# Designing a minibinder for a GyrI-like protein

The target is a GyrI-like small molecule binding domain-containing protein from unclassified Euryarchaeota.

Target sequence: MVVVIWKADFDGDEKQLARVNELFEESAKAVGAKVDGPYYPQDASLMYLMWTKAYEDMNRSGRIFLQKATKEKLPITPLRYEIAVTPKEFWGK

Starting binder: MVEILARLIKEYSVYDLKTVINASKFLYKRVKNGASTPDDVVEAIESELPNPELAPIIEEIAEEIKKMSKEELIKFLLELIKLLEEN

Modelled complex:
């Protein structure tokens, strides 16, 4: 299992935020992941927690989200992510 | 090729440089452990550099990475990390 903390800046209204939230959910579902958020951290506009089965699903989900958000011209800018994995996903057993 | 990738990451990555350095170090450890493959490294690079104008050069880099042995991939990631940490 992989846990991901996504952080981004957002400069839009409530309707656009609702759409961003939908896109995070859609991108997570596309890889069989769960997402929780938004949270409002001290060092960014938005934070989301994501749980994926494999490490590579995190990258795939992020790419799917960015493609859709860019196409819809949503005012969200990724900043960073942090990941942690279970021993199985770290050691490859 | 690694020098070109490092420059592209510094100039065009969608994430903070520190994030990419940390992700590269994590991938390096996973490759050493046999947990990540060349394809997984390509997926990470493509997620960091999604700009379609970069697609041709990213595809060339991806093709070269996919040919790498484990030992070659380890050396590639170590050099990438070194270049990303340079000012």
């Amino acid at each position: 299992m992989v846990v991901v903390i996504w952080k981004a800046d957002f400069d839009g209204d409530e309707k656009q935020l609702a759409r961003v939230n939908e896109l995070f959910e859609e991108s997570a579902k596309a890889v069989g992941a769960k997402v929780d958020g938004p949270y409002y951290p001290q060092d960014a506009s938005l934070m989301y927690l994501m749980w994926t089965k494999a490490y590579e699903d995190m990258n795939r989900s992020g790419r799917i989200f960015l493609q859709k958000a860019t196409k819809e011209k949503l005012p969200i800018t990724p900043l960073r992510y942090e990941i942690a994995v279970t021993p199985k996903e770290f050691w490859g057993k | 090729m690694v020098e070109i990738l490092a420059r592209l990451i510094k100039e065009y990555s969608v994430y903070d440089l520190k994030t990419v350095i940390n992700a590269s170090k994590f991938l390096y450890k996973r490759v050493k452990n046999g947990a990540s493959t060349p394809d997984d490294v390509v997926e990470a690079i493509e997620s960091e550099l999604p700009n379609p104008e970069l697609a041709p050069i990213i595809e060339e880099i991806a093709e070269e990475i996919k040919k790498m042995s484990k030992e070659e991939l380890i050396k590639f990631l170590l050099e990438l990390i070194k270049l990303l940490e340079e000012n």

All structures and effects on binding here are computed predictions, not measurements.

## Trial 1: F26Y+R30E

With F26Y+R30E, computed binding goes down, and the starting design remains the current lead. Binder F26 packs against target Y55, I83, V85 and F90, while binder R30 forms a salt bridge with target E56. The variant has no reliable placement; an acid facing E56 or a hydroxyl in that hydrophobic patch could be responsible.

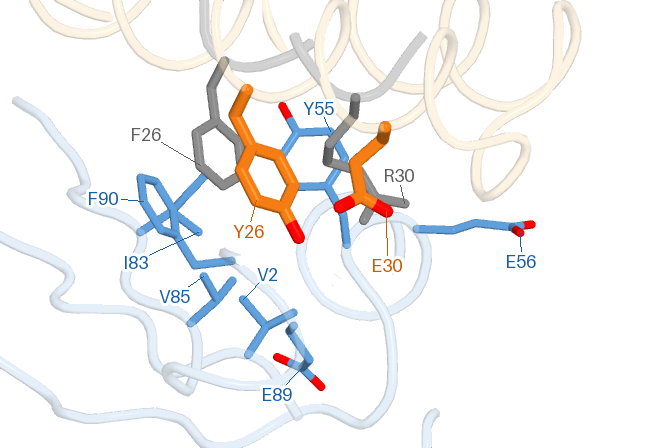
F26Y+R30E near target Y55, E56 and F90, with old side chains gray, new ones orange and target residues blue. The close-ups each come from a single predicted structure, whose polar contacts are dashed; only those that persist from model to model count as bonds in the text.

## Trial 2: A35E+E46R

Computed binding goes down with A35E+E46R, which is dropped. Binder loop residue A35 only grazes the target, including acidic E56 and E89, and binder E46 pairs with target R63. Both replacements could bring like charges together, but the model cannot place the variant confidently.

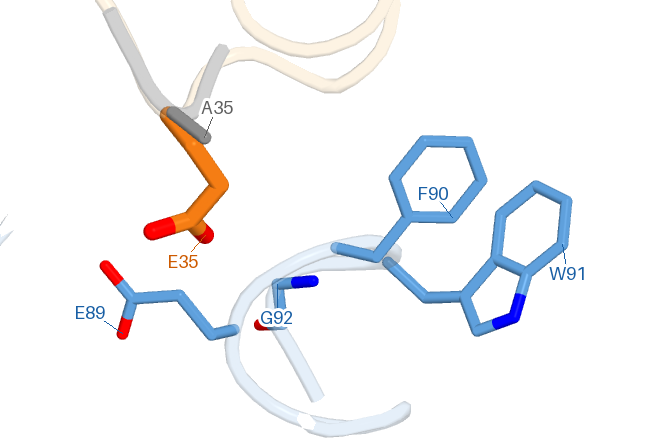
A35E beside target E89, F90, W91 and G92.

## Trial 3: A35T

A35T sends computed binding up and becomes the current lead. Where alanine makes only glancing contact, threonine hydrogen-bonds to the backbone of target E89 and F90 and packs against them and W91. A short side chain with both a hydroxyl and a methyl seems well suited to this helix end.

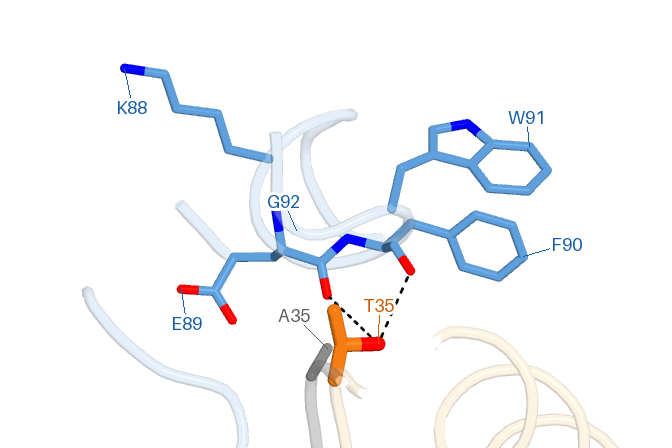
A35T beside the target stretch from K88 to G92.

## Trial 4: N33L+E46M

Computed binding goes down for N33L+E46M, so the lead stays. Binder N33 hydrogen-bonds to the backbone of target F90 and rests on W91, while binder E46 forms a salt bridge with target R63. Neither hydrophobic side chain can supply those polar interactions, though the variant's position is too uncertain to show which matters.

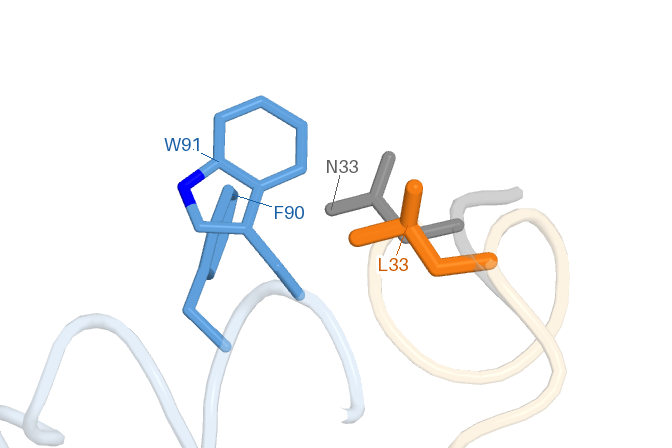
N33L near target F90 and W91.

## Trial 5: T35Y

T35Y takes computed binding sharply down and is discarded. No dependable bound arrangement emerges. Tyrosine keeps a hydroxyl but carries it beyond a bulky ring, probably too far out to reproduce threonine's bonds to the target E89 and F90 backbone.

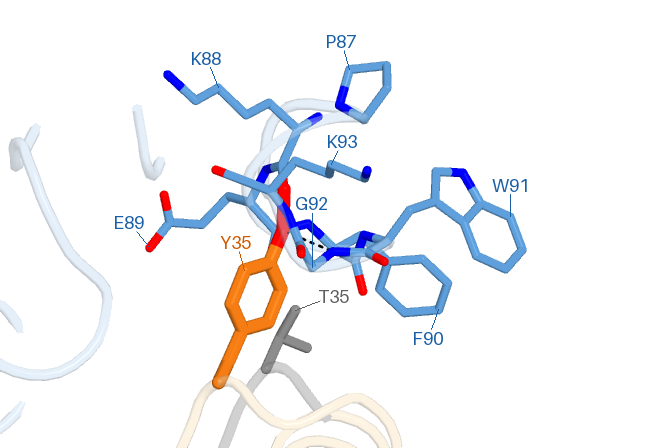
T35Y near target E89, F90 and W91.

## Trial 6: K82R

With K82R, computed binding is essentially unchanged, and the lead keeps its lysine. Neither side chain at this position in binder helix 5 makes lasting contact with the target.

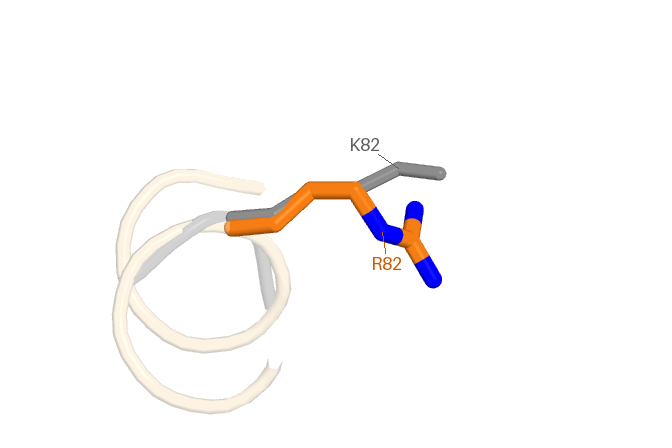
K82R, with no target residue close enough to draw.

## Trial 7: V14A+D40S

Computed binding goes up with V14A+D40S, making it the current lead. In the binder loop, A14 retains valine's packing on target L66 and adds a backbone-to-backbone hydrogen bond with target L79. In helix 3, D40 sits close to the like-charged target E56, whereas S40 hydrogen-bonds to it. Either a better-seated loop or relief of repulsion could explain the gain, which comes despite binder S47 losing its hydrogen bond to target N59.

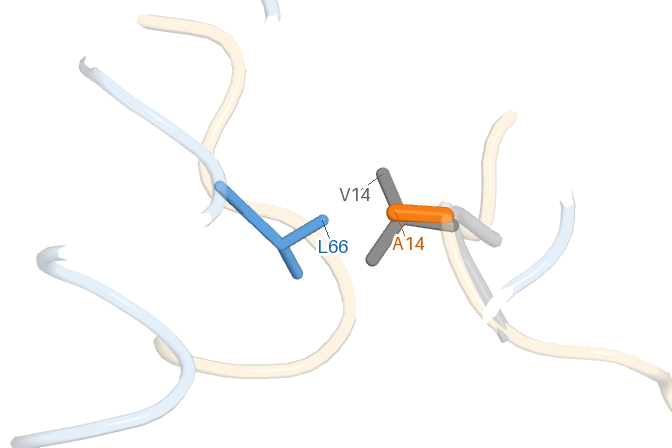
V14A next to target L66.

## Trial 8: A14G+N33D

A14G+N33D drives computed binding far down and is not kept. Glycine preserves the backbone bond to target L79 but has no side chain to pack on L66. Aspartate loses asparagine's bond to the target F90 backbone and scarcely reaches W91. Nearby, binder T35 loses its hydrogen bonds too, so both ends of the interface may suffer.

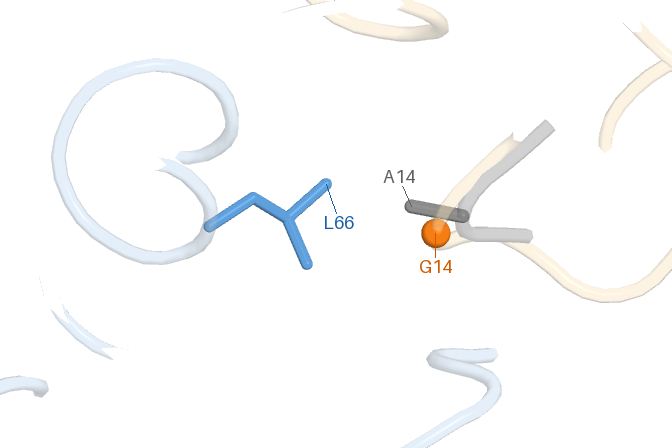
A14G next to target L66.

## Trial 9: N33E

For N33E, computed binding goes steeply down, leaving the lead in place. Glutamate still packs on target W91, but the bond to the F90 backbone disappears, as does binder T35's hold on target E89. Asparagine's amide can donate a hydrogen bond to a backbone carbonyl, which a carboxylate cannot. Leucine and aspartate also lack that donor, consistent with the earlier drops.

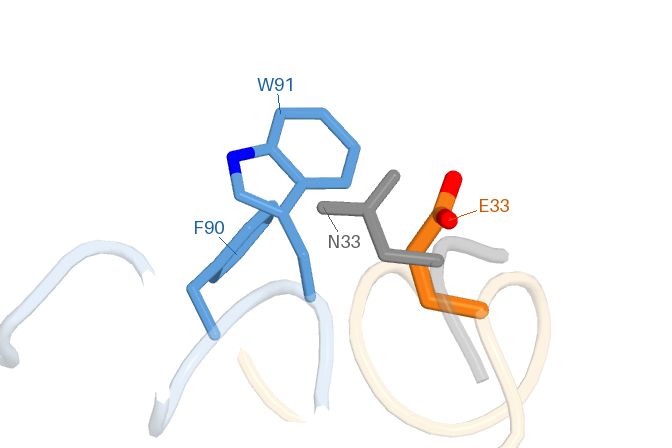
N33E near target F90 and W91.

## Trial 10: A14Y+S47L

Computed binding goes down with A14Y+S47L, and the pair is set aside. Y14 keeps alanine's contacts and extends to target T70 and T77. L47 adds target M58, G62 and Y81 to serine's contact with N59. Meanwhile, binder D16 loses its packing on target P78, and binder E46 its salt bridge to target R63. The extra bulk may disturb its neighbors more than it helps.

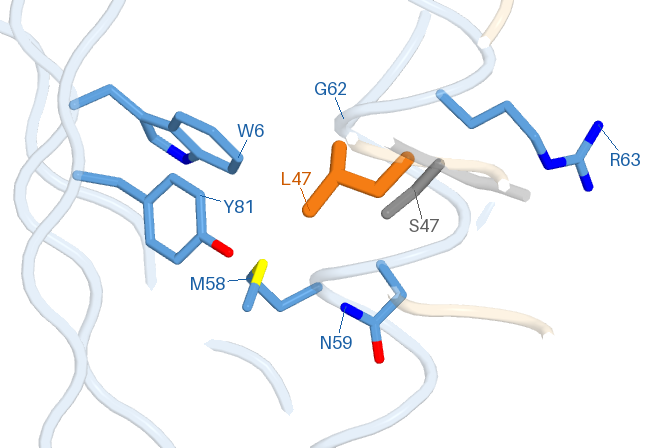
S47L among target M58, N59, G62 and Y81.

## Trial 11: F26I

F26I brings computed binding down heavily, so phenylalanine stays. The variant lacks a trustworthy docked position. Isoleucine is hydrophobic too, but its shorter, branched shape probably cannot span target Y55, I83, V85 and F90 as the flat ring does.

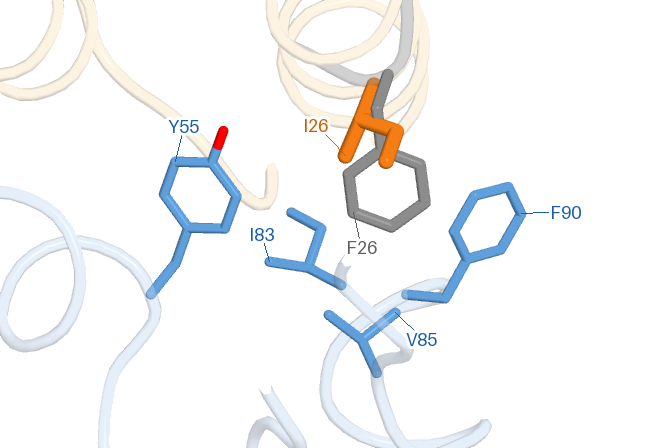
F26I facing target Y55, I83, V85 and F90.

## Trial 12: D16Q+A23V

With D16Q+A23V, computed binding goes a long way down, and neither replacement is retained. Binder D16 packs on target P78 and R80 and bonds backbone to backbone with L79; binder A23 lies against target Y81. Losing the acid near R80 or crowding Y81 might be costly, but the variant's placement is unresolved.

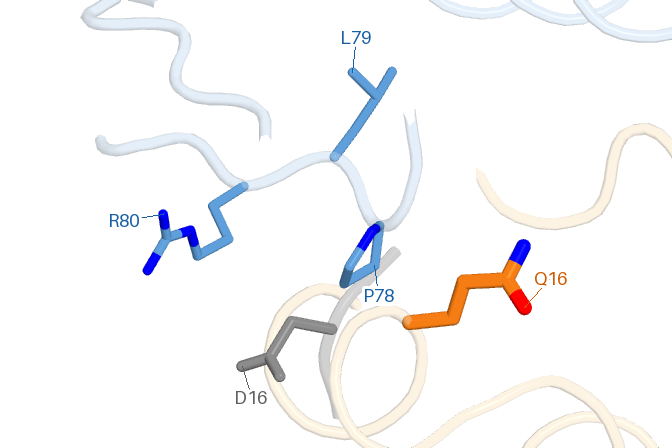
D16Q near target P78, L79 and R80, with the variant laid onto the earlier design's pose.

## Trial 13: K29Q+E46K

Computed binding goes up for K29Q+E46K, which becomes the current lead. Q29 packs on target F90 as lysine does, and binder R30 regains contact with that ring. K46 trades the salt bridge with target R63 for packing against it, despite their like charges. These contacts do not readily explain the gain, but the salt bridge appears dispensable.

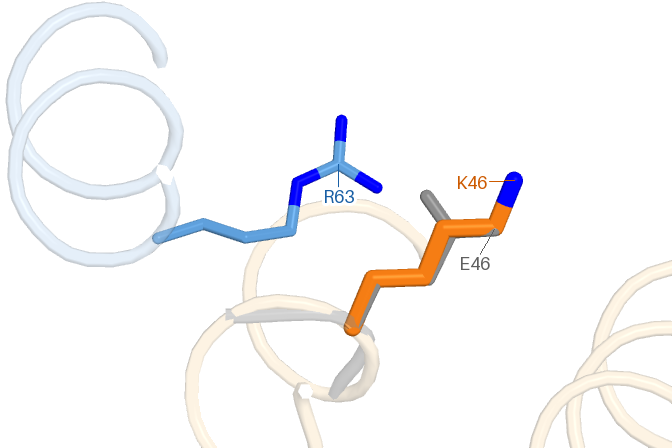
E46K beside target R63.

## Trial 14: Y15W+R30Y

Y15W+R30Y pushes computed binding far down and is dropped. In the lead, binder Y15 nestles among target W6, L66, L79 and Y81. Binder R30 packs on target Y55 and F90 and holds E89 through a salt bridge and a backbone hydrogen bond. Tryptophan may be too large, and tyrosine cannot form the salt bridge, but no convincing complex is available to check.

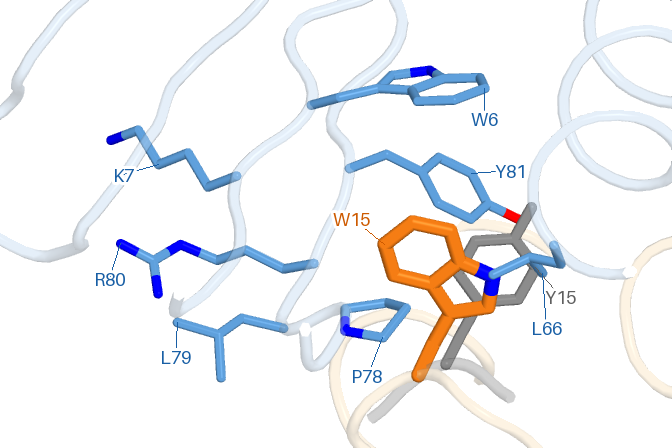
Y15W among target W6, L66, L79 and Y81.

## Trial 15: N22D+I45V

With N22D+I45V, computed binding goes up, and this variant takes over as the current lead. Neither position, in binder helices 2 and 3 respectively, touches the target consistently before or after. Contacts leave the gain unexplained; an effect on the binder's own fold or charge is possible.

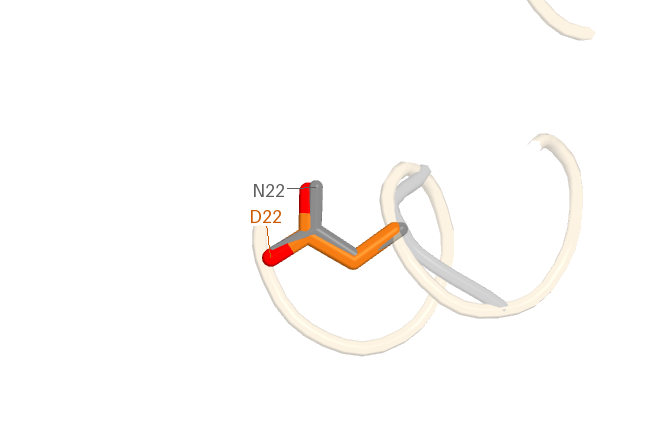
N22D, with no target residue close enough to draw.

## Trial 16: F26Y+K46R

Computed binding goes sharply down with F26Y+K46R, so the lead is unchanged. Y26 touches the same target residues as phenylalanine, and R46 lies against target R63 as lysine does. Binder T35, however, loses its hydrogen bond and packing with target E89. The added hydroxyl may shift this region, though neither replacement is tested alone.

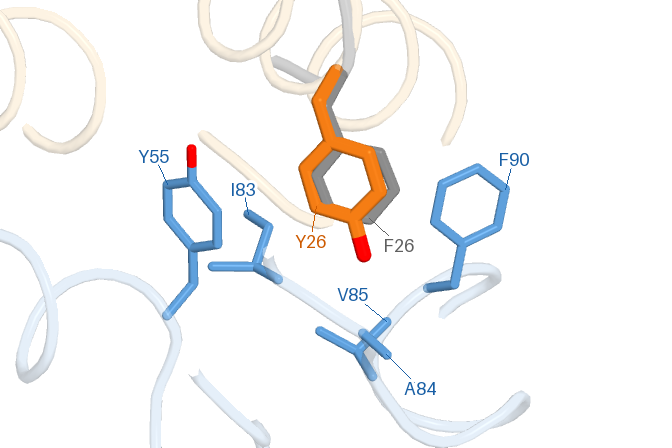
F26Y facing target Y55, I83, V85 and F90.

## The final design

The best design comes from trial 15 and carries V14A+N22D+K29Q+A35T+D40S+I45V+E46K. Its computed binding is far above that of the start, and its interface is confidently predicted.

Final binder: MVEILARLIKEYSAYDLKTVIDASKFLYQRVKNGTSTPDSVVEAVKSELPNPELAPIIEEIAEEIKKMSKEELIKFLLELIKLLEEN

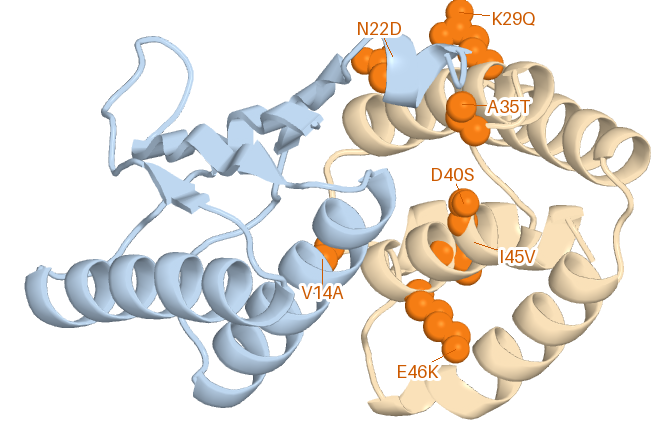
The final complex, with the target pale blue, the binder pale orange and side chains that differ from the start as orange spheres.

## What this target wants

The predictions favor phenylalanine at binder position 26, against target Y55, I83, V85 and F90. Beside it, they favor compact hydrogen-bond donors, N33 and T35, for the target backbone at E89 and F90, with binder R30 pairing with target E89. These preferences are clearest at 26, 33 and 35, where single replacements support them.

Evidence elsewhere comes from paired replacements. The favored binder loop has a small A14 on target L66, an aromatic Y15 between target W6 and Y81, and D16 by target R80, with backbone bonds to target L79. A small, neutral, polar residue at binder position 40 suits target E56, and a salt bridge to target R63 seems optional.

The predictions argue against isoleucine at 26, an acid at 33 and a bulky ring at 35. Less certainly, they discourage tyrosine at 26, replacing R30, and enlarging binder positions 14, 15, 23 or 47.